# Shaping a minibinder for a RelE/ParE family toxin

Target, a type II toxin-antitoxin system RelE/ParE family toxin from Flavobacteriales: MEYFIEISEEAKANIEEALNYYSVISTSLKDRFEAELSKSIDLLSKNPLQHQIRYRKIRIAFTSVFPYGIHYIVENEYVYIFNILHTKRFFK

Starting binder, 63 residues: SREELLELISDIIEIMEENGVPEDVIDDAKKLYDKIKSGDIDLEKAAKIIFVFFEYLVNYINQ

Computed backbone of the complex, before any changes:
């Protein structure tokens, strides 16, 4: 069964911010981040319940090579993505 | 120093090549090397970008 994906305005802003961050650094990293994020969201449309509920119905799916968490809830046939956030920010 | 950054990005590129990192990523790292060598980039900015490539490499190896 496939779920419908809804992306909040805040999550859309998170995506734009991340794309801009990588685009200034490297076109290849930006393209690969975008592809990895798209793949991660596609997997959520197919099996969103595999990730444990963390707090107040919120679940987190982590991207693989890029350090981002997709914060979402599942209601009926919908996956509501509220935020896409960097998992860590290290000052070095 | 410029010399230290050139050595660091060169090492990162070599490790990327050894571990099969996609060529488009390696090419972008090589472009950064060239900008550092020619002086076409601020060294503090270059250091921050080197860290982004390093982070990608570590995660790529550990996936």
């Amino acid at each position: 069964m496939e779920y419908f994906i809804e992306i909040s305005e805040e999550a859309k802003a998170n995506i734009e911010e991340a794309l801009n961050y990588y685009s200034v650094i490297s076109t290849s990293l930006k393209d690969r981040f975008e592809a990895e994020l798209s793949k991660s969201i596609d997997l959520l449309s197919k099996n969103p319940l595999q990730h444990q509920i963390r707090y107040r119905k919120i679940r987190i799916a982590f991207t693989s090579v890029f350090p981002y968490g997709i914060h979402y809830i599942v209601e009926n046939e919908y996956v509501y993505i509220f935020n896409i956030l960097h998992t860590k920010r290290f000052f070095k | 120093s410029r010399e230290e950054l050139l050595e660091l990005i060169s090492d990162i590129i070599e490790i990327m090549e050894e571990n099969g990192v996609p060529e488009d990523v390696i090419d972008d790292a090589k472009k950064l090397y060239d900008k550092i060598k020619s002086g076409d980039i601020d060294l503090e900015k270059a250091a921050k970008i080197i860290f982004v490539f390093f982070e990608y490499l570590v995660n790529y190896i550990n996936q």

The site spans two helical stretches of the target, from Tyr21 to Arg32, along with the loop from Ser64 to Pro67 and the strand residue His86. The binder faces it with helices 2 and 3. All structures and outcomes here are computed predictions, unconfirmed by measurement. Each step makes substitutions in the baseline, the best binder design so far, and is compared with it.

## Helix 3 and the edge near target Arg32

Step 1. What do Asp24 to Lys, Phe51 to Asp and Val52 to Pro together do to predicted affinity?

Prediction: They lower it. In the baseline, Asp24 forms a salt bridge with target Arg32, Val52 rests against target Ile25, and Phe51 has no lasting contact. The variant cannot be placed reliably. Charge reversal and a proline within helix 3 are both plausible causes, but neither is isolated.

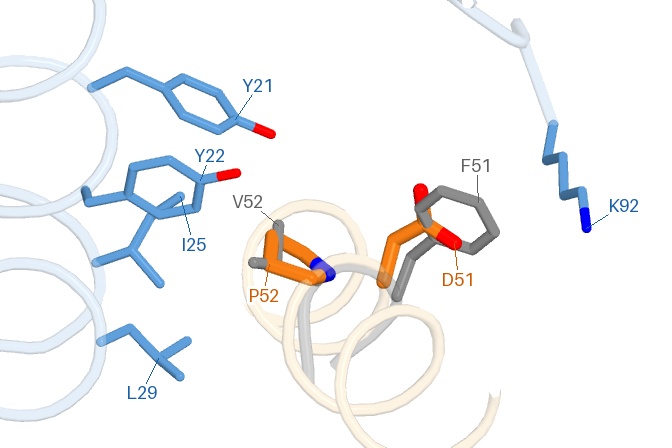
Phe51 to Asp and Val52 to Pro, overlaid on the baseline pose near target Tyr21, Tyr22 and Ile25, with old side chains gray, new ones orange and target residues blue. The close-ups each come from a single predicted structure, whose polar contacts are dashed; the discussion ignores those that don't recur across predictions.

Step 2. Is Phe51 to Trp positive, negative or null for modelled affinity?

Prediction: Null, most likely, so Phe51 stays. It makes no steady target contact, which may explain the tolerance for a larger ring, although the variant's placement is uncertain.

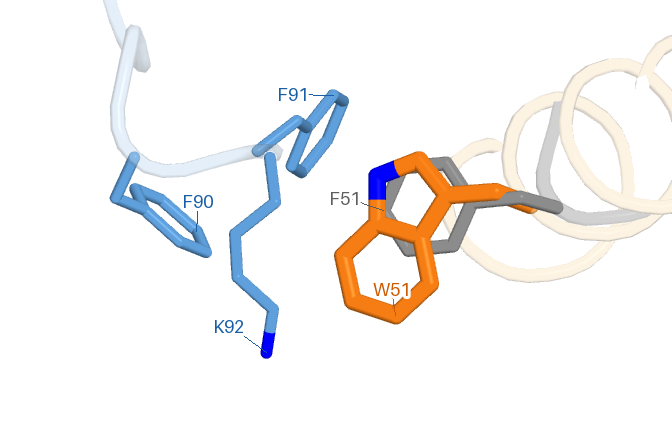
Phe51 to Trp, with target Phe90, Phe91 and Lys92.

Step 3. With Glu55 to Arg, would predicted binding suffer?

Prediction: Yes, it would. Glu55 on helix 3 only grazes target Pro67 and His86. A longer, positive side chain may suit this spot poorly, but the variant gives no dependable structure to confirm that.

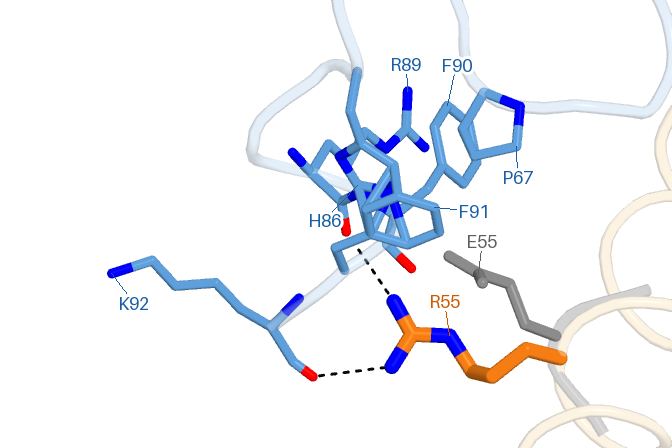
Glu55 to Arg, with target Pro67, His86 and Arg89.

Step 4. What does Pro22 to Asp do to expected affinity?

Prediction: It leaves it about unchanged. Pro22, in a binder loop, lies against target Arg32. Asp keeps that contact and adds a salt bridge, yet brings no clear benefit, perhaps because water competes for the charges. Pro22 stays.

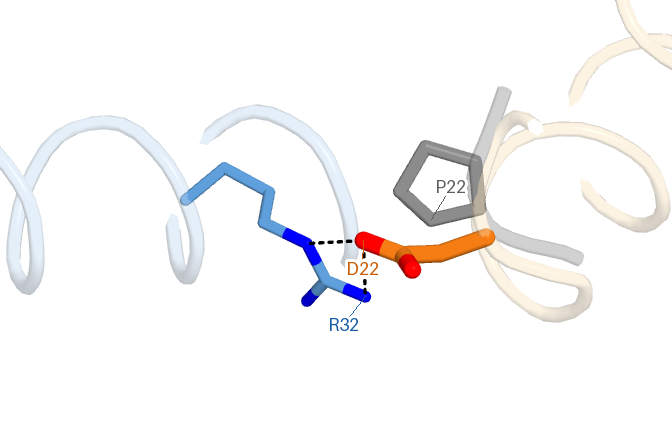
Pro22 to Asp, beside target Arg32.

Step 5. How would you rate Ile49 to Ser for computed affinity?

Prediction: Positive, most likely, and Ser49 joins the baseline. Ile49 on helix 3 sits against target Ile25, whereas Ser hardly reaches it. Meanwhile, binder Val52 gains contact with target Tyr21 and Tyr22, suggesting that less bulk lets the helix settle against those rings.

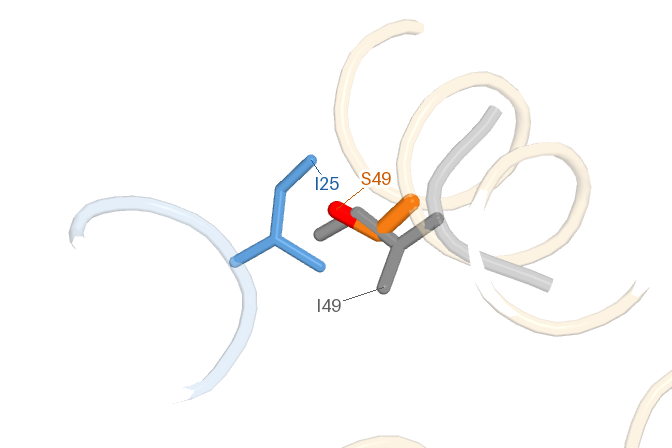
Ile49 to Ser, beside target Ile25.

Step 6. Would Asn59 to Gly harm predicted binding?

Prediction: No, it would improve greatly, and Gly59 is carried forward. Asn59 on helix 3 lies against target Val65 and hydrogen bonds to its backbone. Gly only brushes target Ser64 and Val65, while binder Gln63 regains the Val65 contact it has in the starting design. Removing the side chain may allow a fit worth more than the lost hydrogen bond.

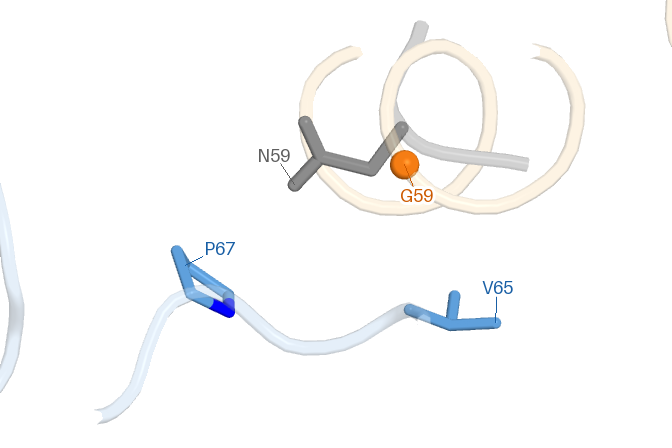
Asn59 to Gly, with target Val65 and Pro67.

## The contact faces of helices 2 and 3

Step 7. What does Asp24 to Lys alone do to modelled affinity?

Prediction: It lowers it sharply. Asp24 touches target Ser28, hydrogen bonds to it through the binder backbone, and pairs with target Arg32. The variant has no trustworthy pose, but Lys would presumably replace attraction to Arg32 with repulsion.

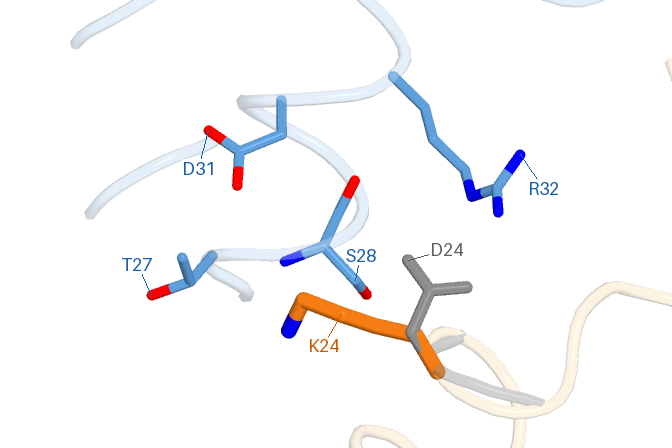
Asp24 to Lys, overlaid on the baseline pose near target Ser28, Asp31 and Arg32.

Step 8. Are Asp28 to His, Phe53 to Tyr and Gly59 to Phe jointly positive, negative or null for predicted affinity?

Prediction: Strongly negative, most likely. Asp28 hydrogen bonds to target Ser26 and Ser28 and to the backbone of Thr27 and Ser28. Phe53 covers target Ser26 and Leu29, and Gly59 skims target Ser64 and Val65. Lost hydrogen bonds or added bulk could be responsible, but the variant's contacts are unresolved.

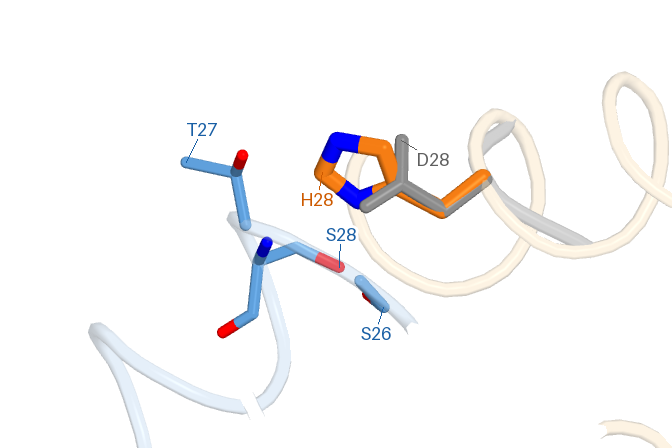
Asp28 to His, overlaid on the baseline pose near target Ser26, Thr27 and Ser28.

Step 9. With Val52 to Met, Phe53 to Leu and Gln63 to Trp, would computed binding suffer?

Prediction: Yes, severely. Val52 nestles against target Tyr21, Tyr22 and Ile25, and Phe53 against target Ser26 and Leu29. Gln63 hydrogen bonds to target Ser64 and touches Val65. No reliable pose emerges, suggesting that hydrophobic character alone cannot preserve these contacts.

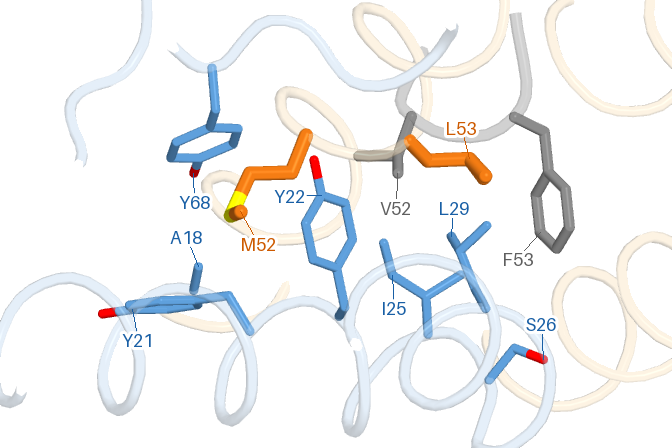
Val52 to Met and Phe53 to Leu, with target Tyr21, Tyr22, Ile25 and Leu29.

Step 10. What do Asp24 to Arg, Val25 to Ala and Tyr56 to Trp do to expected affinity?

Prediction: They lower it greatly. In the baseline, Asp24 pairs with target Arg32, Val25 meets target Leu29, and Tyr56 spans target Leu29, Val65 and Phe66. The variant's position is uncertain. The charge reversal echoes step 7, so the other two substitutions cannot be judged separately.

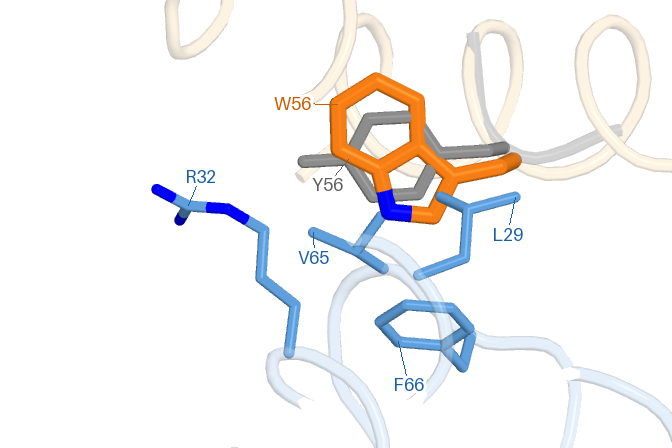
Tyr56 to Trp, overlaid on the baseline pose near target Leu29, Val65 and Phe66.

Step 11. How does Glu55 to Asp rate for modelled affinity?

Prediction: Negative, most likely. In this baseline, Glu55 rests on target Pro67 and hydrogen bonds to His86. Asp keeps the charge but loses both contacts, probably because it is one carbon shorter. A new contact between binder Phe53 and target Ile25 does not compensate.

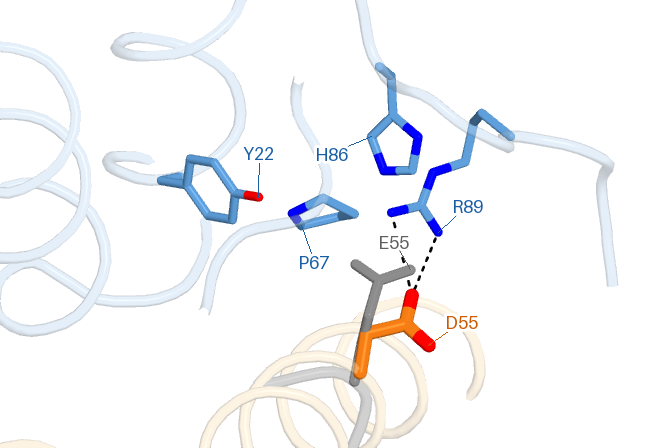
Glu55 to Asp, with target Pro67, His86 and Arg89.

Step 12. Would Val52 to Ile, Phe53 to Ser and Gln63 to Leu harm predicted binding?

Prediction: Yes, badly, and the baseline from step 6 stands. Ser removes the ring covering target Leu29, Leu's side chain cannot hydrogen bond to target Ser64, and Ile adds bulk near target Tyr21 and Tyr22. Without a credible pose, any of these could contribute.

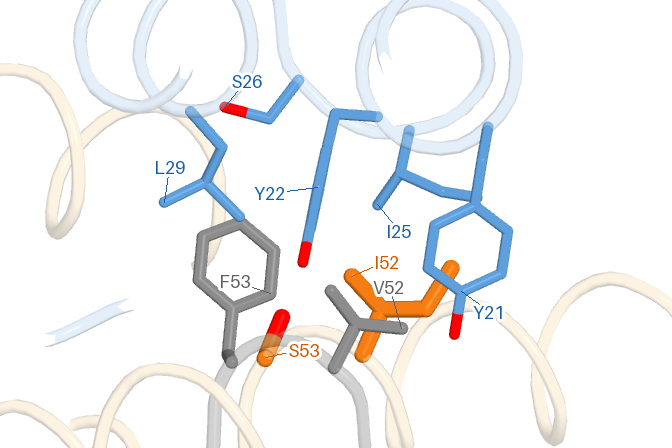
Val52 to Ile and Phe53 to Ser, with target Tyr21, Tyr22, Ile25 and Leu29.

## The periphery and the hydrophobic centre

Step 13. What do Glu7 to Gln, Asp11 to Ser and Tyr60 to Phe do to computed affinity?

Prediction: They raise it, and all three enter the baseline. Positions 7 and 11 on helix 1 have no steady target contact before or after, and either ring at position 60 only grazes target Val65. The contacts do not explain the gain, and no single substitution can be credited.

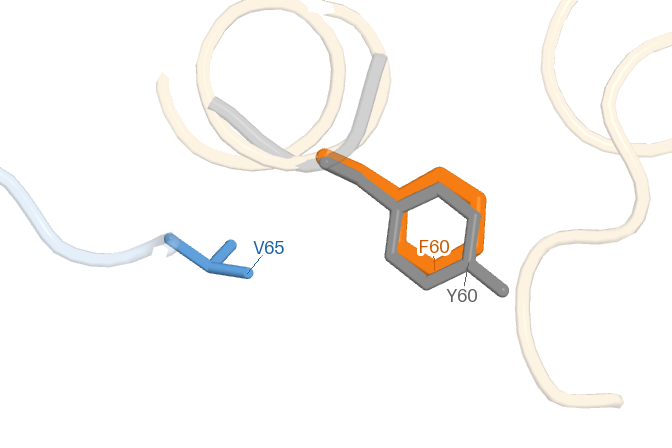
Tyr60 to Phe, beside target Val65.

Step 14. Is Glu14 to Ser positive, negative or null for expected affinity?

Prediction: Null, most likely. Neither side chain at this helix 1 position engages the target, which fits the lack of effect. Glu14 stays.

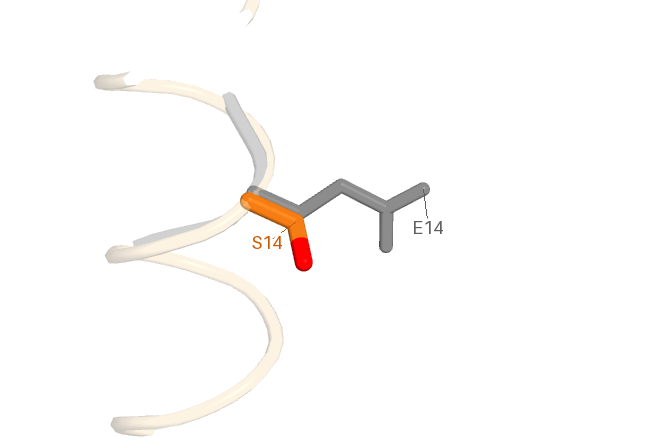
Glu14 to Ser, with no target residue near enough to draw.

Step 15. With Val25 to Trp, would modelled binding suffer?

Prediction: Yes, heavily. Val25 on helix 2 makes a compact hydrophobic contact with target Leu29. The variant cannot be positioned with confidence, plausibly because the large indole ring has no room there.

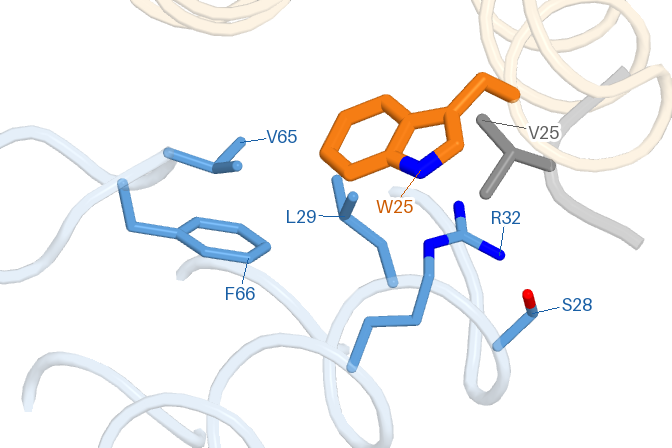
Val25 to Trp, with target Ser28, Leu29, Arg32 and Phe66.

Step 16. What does Lys37 to Glu do to predicted affinity?

Prediction: It leaves it much the same, so Lys37 stays. Neither residue at this helix 2 position holds a target contact. Compared with step 7, this suggests that the cost of reversing a charge depends on having a partner across the interface.

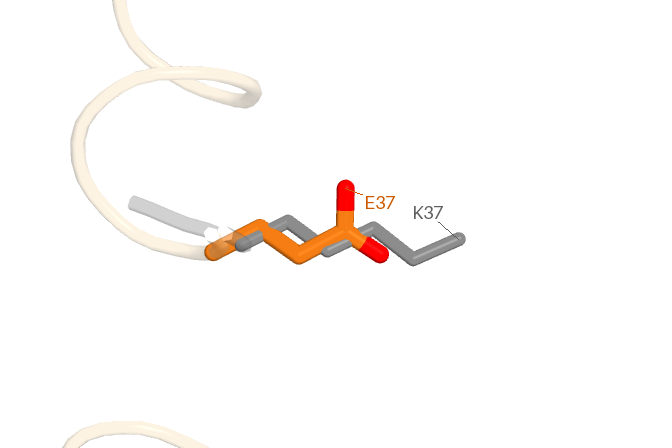
Lys37 to Glu, with no target residue close enough to show.

Step 17. How would you rate Val52 to Phe for computed affinity?

Prediction: Strongly negative, most likely. Phe meets the same target residues as Val, namely Tyr21, Tyr22 and Ile25, so its partners alone do not explain the loss. The larger ring may prevent helix 3 from seating as well.

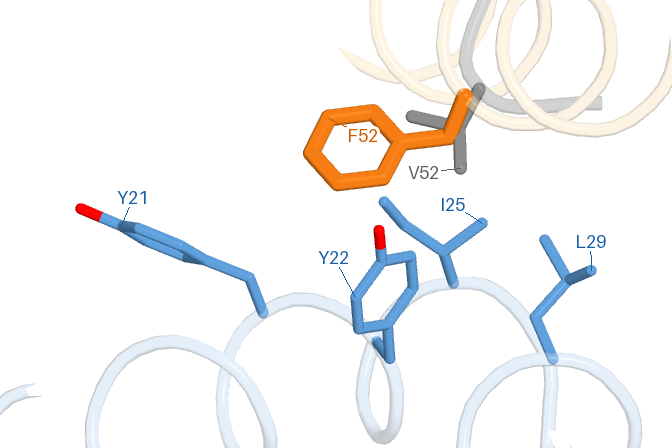
Val52 to Phe, with target Tyr21, Tyr22, Ile25 and Leu29.

## The whole interface

The best design is the baseline from step 13, predicted to bind far better than the start. It carries Glu7 to Gln, Asp11 to Ser, Ile49 to Ser, Asn59 to Gly and Tyr60 to Phe.

Final binder: SREELLQLISSIIEIMEENGVPEDVIDDAKKLYDKIKSGDIDLEKAAKSIFVFFEYLVGFINQ

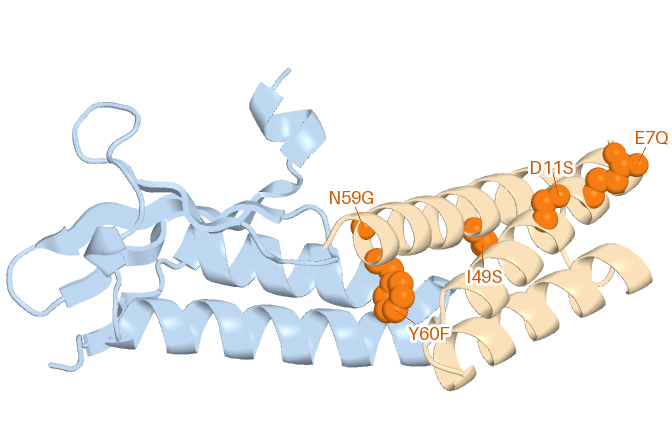
The final complex, with the target pale blue, the binder pale orange and side chains that differ from the start as orange spheres.

On helix 2, the predictions favor acidic side chains: Asp24 opposite target Arg32, and Asp28 hydrogen bonding to target Ser26 and Ser28. In the hydrophobic centre they favor compact Val25 against target Leu29 and Val52 against target Tyr21, Tyr22 and Ile25. The binder's aromatic Phe53 and Tyr56 also cover target Leu29, with Tyr56 extending to Val65 and Phe66. Longer polar side chains complete the interface, Glu55 reaching target His86 and Gln63 reaching target Ser64. Support for binder positions 28, 53, 56 and 63 is less direct, since they change only in combinations.

The predictions also favor small residues at binder positions 49 and 59, even at the cost of direct contacts. They argue against a positive charge at 24, a shorter or positive side chain at 55, and large aromatic rings at 25 or 52.